Student: The target is a 3'-5' exonuclease from Flavobacteriales, possibly a single domain of it: MYDKNKIVILDLEATCWEQNSSYQRSLSEIIEIGVCVLDINTGGITQNEGILVKPFKSEVSAFCTELTTLTQEMLDTKGVTLSEACMILREEYKTETLVWASYGEYDKKMLENQCRKWSILYPMNDNHINVKYVFLCT

The starting minibinder is: MRFSIEKYTFRELKISFIIYLLVEGGFLSPEGRKKLFENIFDFLKAALYYFEKYPDYFADYQDSFSKLFKKFRKKR

A model of the two together, with the target as the first chain:
Amino acid sequence: MYDKNKIVILDLEATCWEQNSSYQRSLSEIIEIGVCVLDINTGGITQNEGILVKPFKSEVSAFCTELTTLTQEMLDTKGVTLSEACMILREEYKTETLVWASYGEYDKKMLENQCRKWSILYPMNDNHINVKYVFLCT
Amino acid sequence: MRFSIEKYTFRELKISFIIYLLVEGGFLSPEGRKKLFENIFDFLKAALYYFEKYPDYFADYQDSFSKLFKKFRKKR
């Protein structure tokens, strides 16, 4: 059914501002999905990519570029839509079946919320590892 | 500004962070640990740079980082 030796590692980058207020976070949109596959037997890392995503409304600020190295031009020329990025996750990373991990719950909730907001089918399954919780409780 | 730690973009740092936390959380065989630890000190230096420069974006990571850093400080 799925490869038990593989974990998908997920990290999100989103439009952001020097002031990190709750209002600004509510305007934030995903602009890069960092993703790779970890083999838990070998330690091998494969398919290590940053999927560039075009935001729907948000723009890349100078602060965001400083932090992330992503520019508006990069997103305009190389970015895919969030819907296309979710398809890549499902098809190339098998995210509907493989266990996946992120730091905390924030990225999980962000992807869920933005998929819901824009009527996009959520690509991740329920087998999620919150590495913050796992690491701090061990 | 580019420093000796520039080989870690923000995304690469956070992906590496997640992987190291999984390893120290017991999700990897001993053989896999050895391979991943070859670059641990480069990672720790890059993380300190990002934590100092962007504290608002790394506040949630501080406890995990301190625990991880402590493990490698004591290892030597």

Where do they meet?

Tutor: The binder's second helix lies across target strands bearing Ile9, Asp11 and Glu13, while its fourth runs past the target's Tyr103 and Phe135. The structures are models, so every effect on binding is a prediction too.

Student: If the binder carried S29M, would it lose grip on the target?

Tutor: No, its predicted grip stays about the same. This loop residue loses a hydrogen bond to target Asn41 but keeps its backbone bond to target Ile40, which needs no particular side chain.

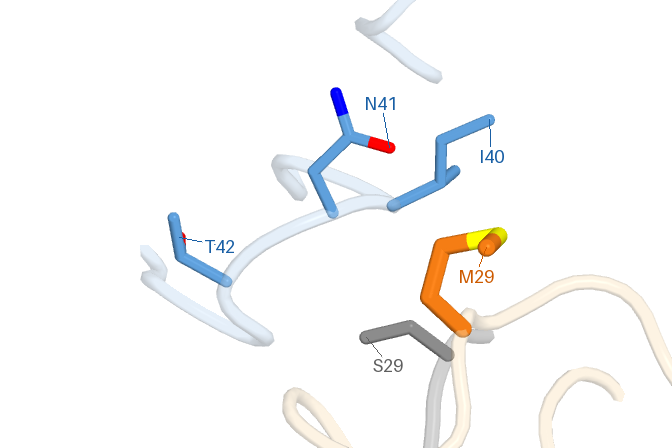
S29M near target Ile40 and Asn41, with the old side chain gray, the new one orange and target residues blue. In every panel, a dashed line is a polar contact in that particular model; the discussion ignores those that don't recur across predictions.

Student: Should I15F be avoided?

Tutor: Yes, predicted binding drops. Binder Ile15 fits against the target's Ile9, Asp11 and Gly34. Phenylalanine reaches more residues, but the binder's Arg11 and Ile18 lose contacts, suggesting that the ring crowds its neighbours.

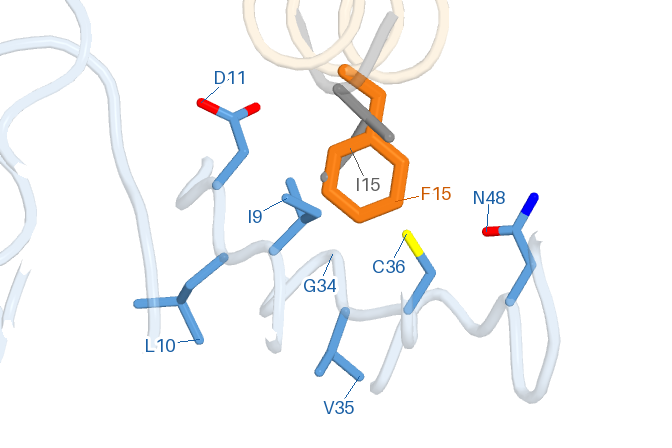
I15F among target Ile9, Asp11, Gly34 and Cys36.

Student: Do L21K, Y61V and K67Q together leave binding unchanged?

Tutor: Yes, roughly unchanged in the model. Binder Lys21 trades contact with the target's Tyr103 and Phe135 for a backbone bond at its Val134. The new valine still touches target Tyr103, while the glutamine has no lasting partner. Gains and losses may cancel.

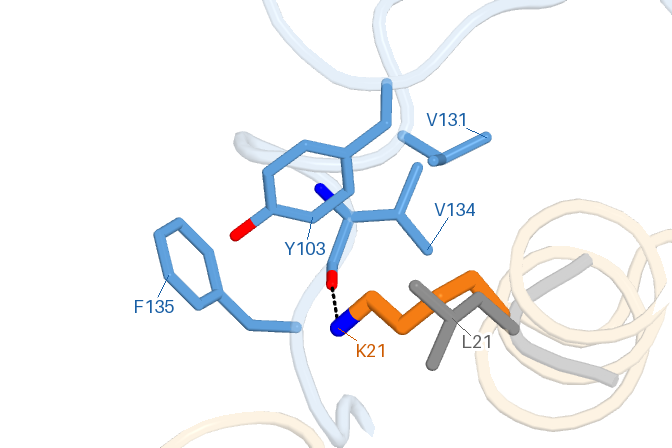
L21K beside target Tyr103, Val131, Val134 and Phe135.

Student: True or false: K53M would boost affinity.

Tutor: False; predicted affinity stays level. Methionine gives up the salt bridge to target Glu66, so that pairing seems dispensable.

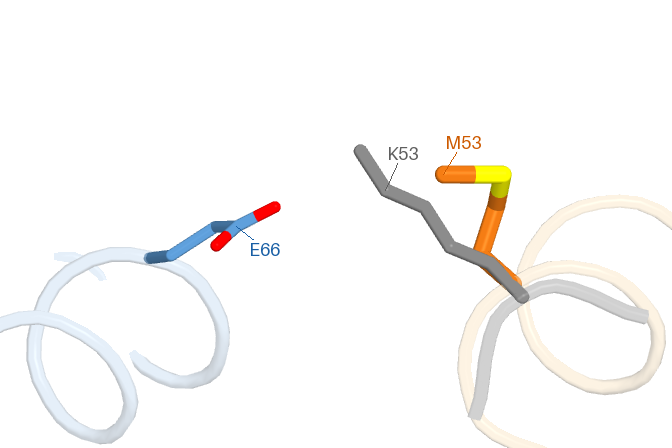
K53M opposite target Glu66.

Student: Would a variant with K53I, Y57I and Y61D lose grip?

Tutor: Yes, its modelled grip loosens sharply. Binder Tyr57 spans the target's Cys16, Asn20, Phe63 and Leu67 and bonds to its Trp17 backbone; isoleucine reaches only Leu67. Binder Asp61 exchanges contact with target Tyr103 for a salt bridge to target Lys132. Since losing the bridge to target Glu66 was harmless alone, suspicion falls on the two lost tyrosines.

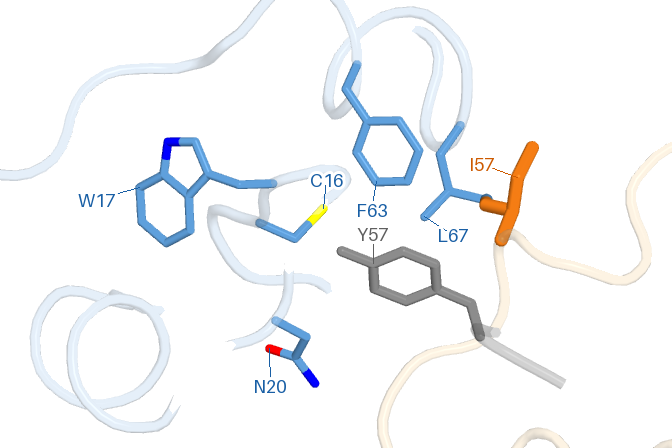
Y57I near target Cys16, Trp17, Asn20, Phe63 and Leu67.

Student: Should K14Q be avoided?

Tutor: Yes, computed binding falls. Binder Lys14 forms salt bridges with the target's Asp11 and Glu13 and bonds to its Leu12 backbone. Neutral glutamine holds only Asp11, so this acidic patch probably wants a positive charge.

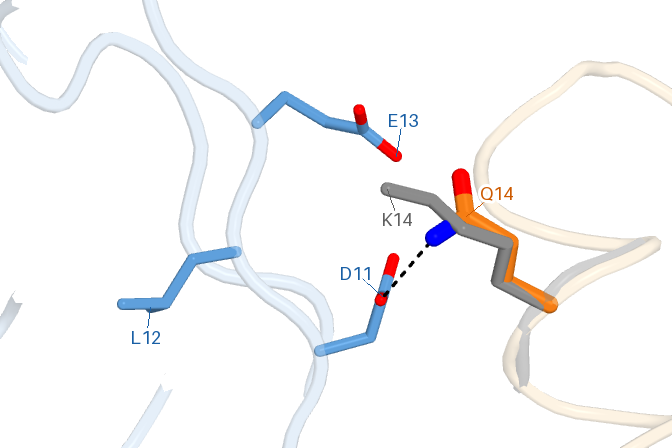
K14Q facing target Asp11, Leu12 and Glu13.

Student: Do F10Y, S29N and Y54L leave binding unchanged?

Tutor: Yes, about unchanged by prediction. Binder Tyr10 lets go of target Thr68, and the new asparagine and leucine lose bonds to the target's Ile40 and Glu66 respectively. Hydrophobic contact with the target's Phe63 and Leu67 survives, which may suffice.

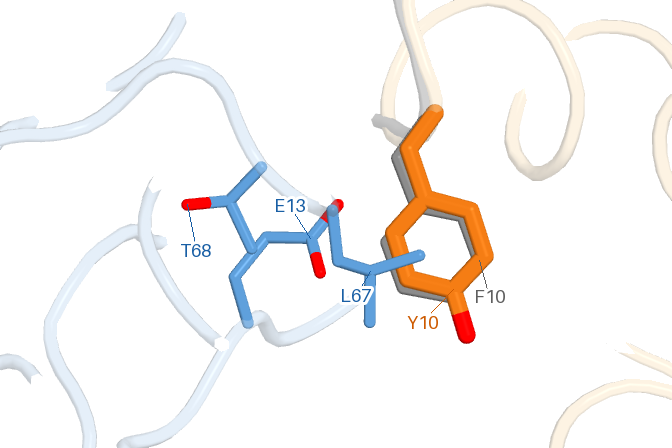
F10Y by target Glu13, Leu67 and Thr68.

Student: True or false: I18S would raise affinity.

Tutor: False; modelled affinity holds level. Binder Ile18 touches the target's Ile9, Ser102, Tyr103 and Val131, and serine retains only Val131. The contacts don't explain why that costs so little.

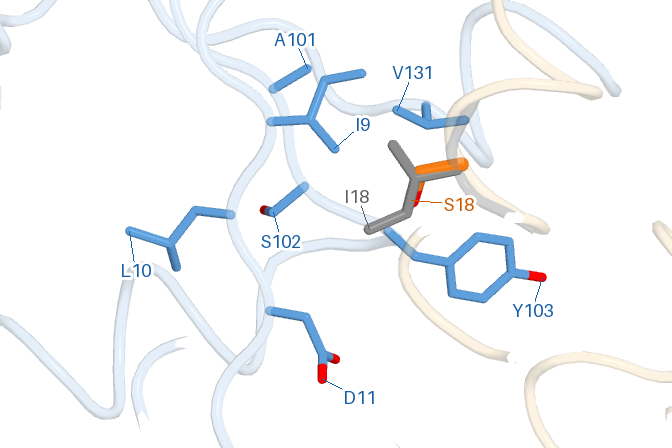
I18S among target Ile9, Ser102, Tyr103 and Val131.

Student: And with I18F, would the grip loosen?

Tutor: No, the expected grip is much the same. The ring keeps most of isoleucine's partners and adds target Asp11. This position appears to tolerate both small and large residues.

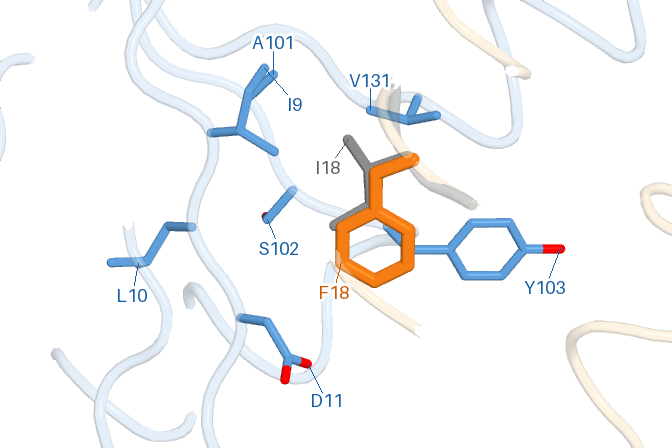
I18F among target Ile9, Asp11, Tyr103 and Val131.

Student: Is F10P one to avoid?

Tutor: Not necessarily; it's predicted to be neutral. Proline loses the target's Glu13 and Leu67 but keeps its Thr68, suggesting that the ring here is optional.

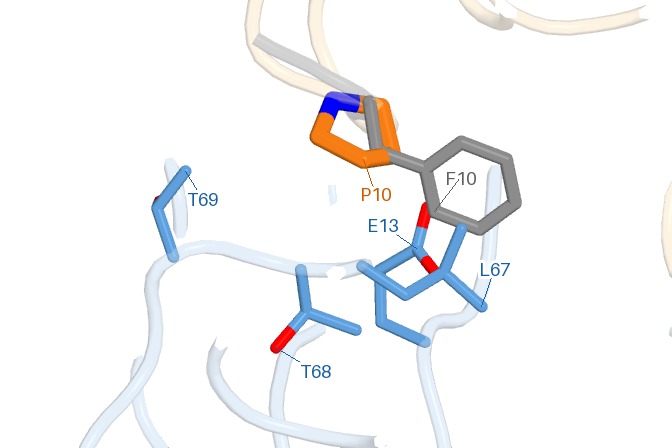
F10P near target Glu13, Leu67 and Thr68.

Student: Do I15F, I19V and F27I leave binding unchanged?

Tutor: No, predicted binding goes far down. Binder Phe15, already harmful alone, presses into the strands again. The shorter valine only grazes the target's Ile9 and Ile45, and the new isoleucine leaves its Ile129 and Val134. Thinner hydrophobic contact plausibly adds to the damage.

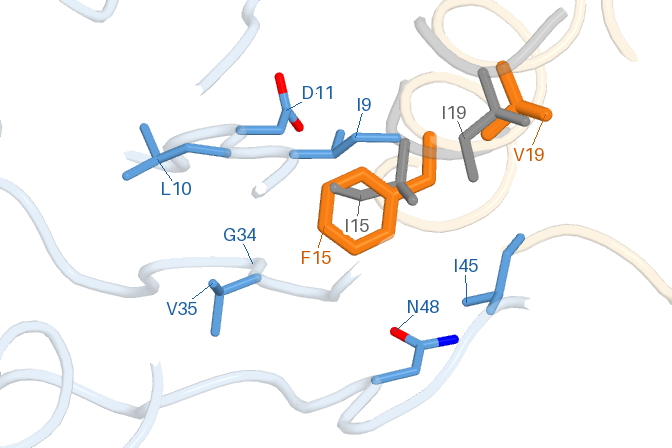
I15F and I19V against target Ile9, Gly34 and Ile45.

Student: True or false: Y57A, Y61L and K67P would boost affinity.

Tutor: False; computed affinity plunges. Binder Ala57 makes no lasting contact, though the leucine still meets target Tyr103. Proline loses the lysine's bonds to the backbone of target Phe135 and Leu136 and may distort the helix. Both trials removing binder Tyr57 fare badly, but neither isolates it.

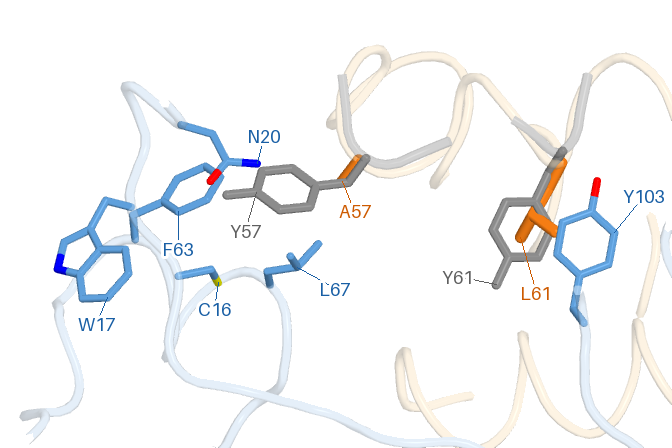
Y57A and Y61L with target Phe63, Leu67 and Tyr103.

Student: Would the L21F variant lose grip?

Tutor: Yes, its predicted grip weakens. The ring meets the same target residues as leucine, Tyr103, Val131 and Phe135, so its contacts offer no clear reason. Its rigid bulk may fit poorly.

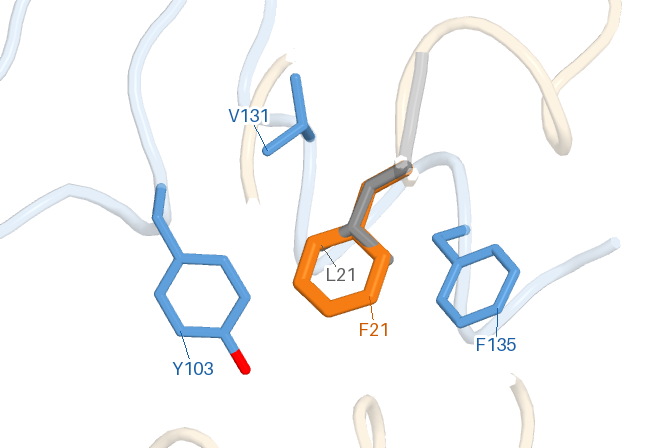
L21F beside target Tyr103, Val131 and Phe135.

Student: Should S64D be avoided?

Tutor: No, it boosts predicted binding and becomes the baseline. Like serine, aspartate bonds to target Tyr103 and touches target Phe135. A charged acceptor may make a stronger hydrogen bond. Binder Phe17 and Leu21 also gain contact, with the target's Tyr103 and Val134 respectively.

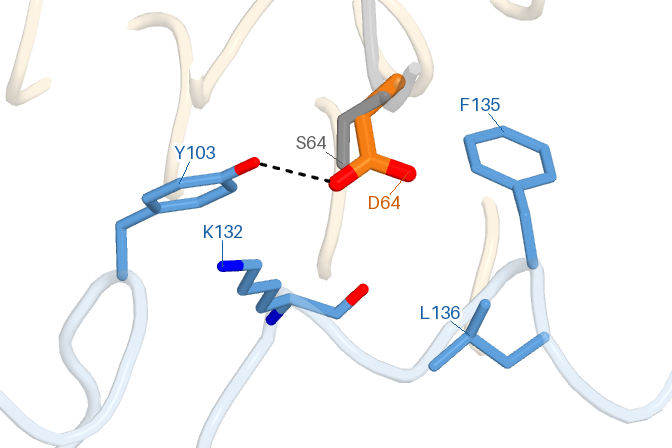
S64D near target Tyr103, Lys132 and Phe135.

Student: On that baseline, do E24K, F27Y and Y54F leave binding unchanged?

Tutor: No, modelled binding goes down. In the order you name them, the new residues add contact with the target's Thr138, Val134, and Phe63 and Glu66. Binder Leu21 loses target Val134, but neither the cause nor the responsible substitution is clear.

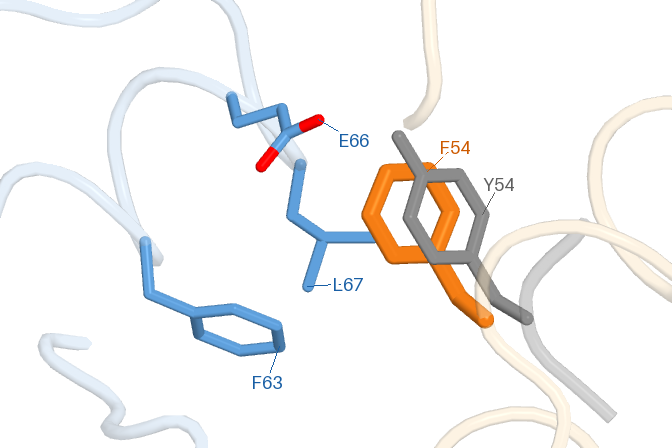
Y54F against target Phe63, Glu66 and Leu67.

Student: True or false: F10L, G32A and D60Y would boost affinity.

Tutor: True, predicted affinity goes up, and all three join the baseline. Binder Leu10 keeps phenylalanine's partners, and binder Ala32 trades a backbone bond with target Asn41 for contact with target Thr42. Binder Tyr60 keeps the backbone bond to target Tyr103 and now lies against the target's Tyr103, Tyr106 and Lys132. That aromatic contact could help, but the credit belongs to the set.

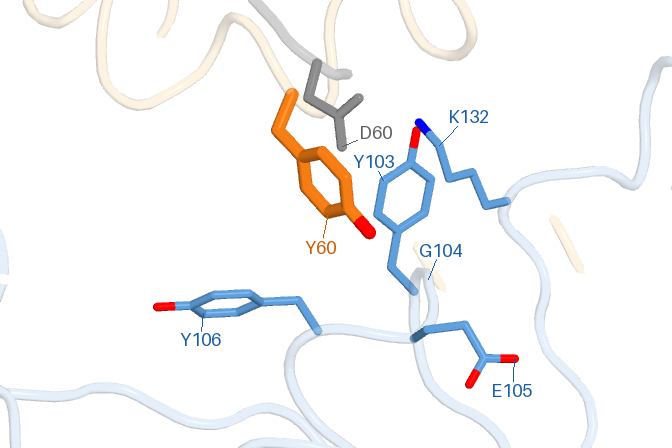
D60Y among target Tyr103, Tyr106 and Lys132.

Student: Would adding L21G loosen the grip?

Tutor: No, the computed grip holds about steady. Glycine only brushes the target's Val131, Val134 and Phe135, but binder Phe17 now reaches Phe135 and binder Asp64 pairs with target Lys132, perhaps compensating. A ring seems to cost more here than a gap.

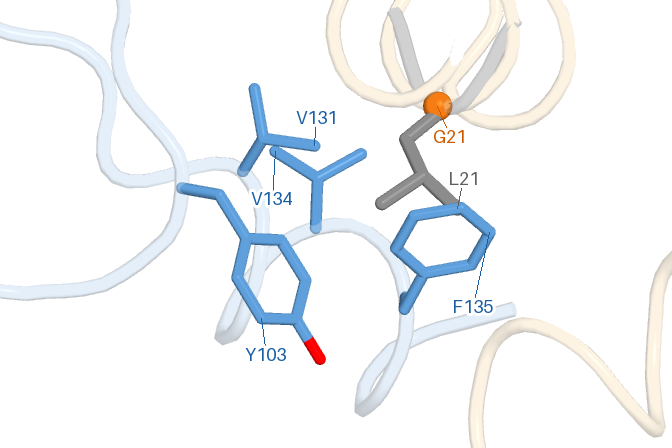
L21G near target Val131, Val134 and Phe135.

Student: Should I19V, A32G and Y54H together be avoided?

Tutor: Yes, expected binding drops. Valine loses the target's Leu38 and Ile45, and histidine its Phe63 and Glu66. Glycine gives up target Thr42 while regaining the bond to target Asn41. Reduced hydrophobic contact is a plausible shared cause.

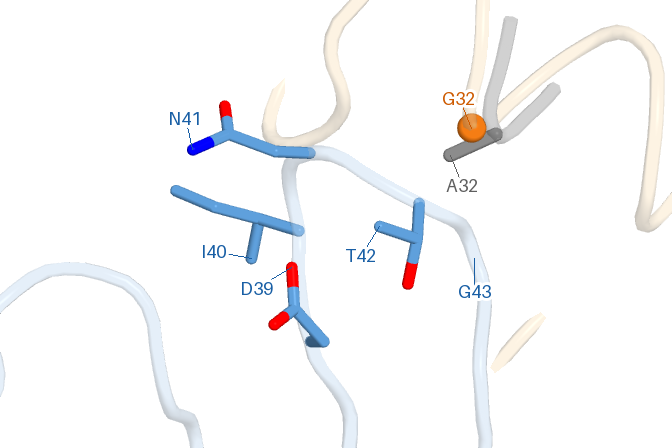
A32G beside target Asn41 and Thr42.

Student: Do F27Y, Y60D and D64S leave binding unchanged?

Tutor: Yes, nearly unchanged in the prediction. Binder Asp60 replaces the ring's contacts with a salt bridge to target Lys132, serine still bonds to target Tyr103, and the new tyrosine adds target Val134. Two accepted substitutions are undone at little cost, so neither looks indispensable in this combination.

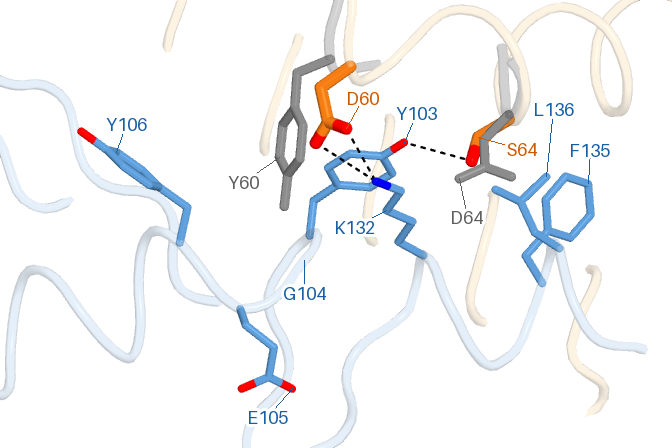
Y60D and D64S near target Tyr103, Tyr106, Lys132 and Phe135.

Student: Which design is best overall?

Tutor: The baseline with F10L, G32A, D60Y and S64D, predicted to bind far better than the start, with a confidently modelled interface: MRFSIEKYTLRELKISFIIYLLVEGGFLSPEARKKLFENIFDFLKAALYYFEKYPDYFAYYQDDFSKLFKKFRKKR

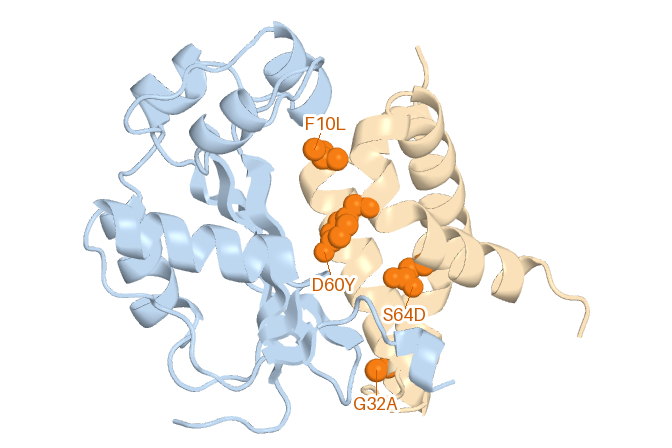
The final complex, with the target pale blue, the binder pale orange and the changed side chains as orange spheres.

Student: So what does this target want from a binder?

Tutor: The predictions favor a positive charge at binder position 14, facing the target's Asp11 and Glu13, and isoleucine at 15 against its strands. Less certainly, because the evidence comes from combined substitutions, they favor isoleucine at 19 and tyrosine at 57. Around target Tyr103, aspartate at binder position 64 helps and tyrosine at 60 fits well, though alternatives exist. Binder positions 10, 18, 29 and 53 appear forgiving. The changes to avoid are phenylalanine at 15 or 21, loss of the charge at 14, and probably any trimming of the binder's Ile19 or Tyr57.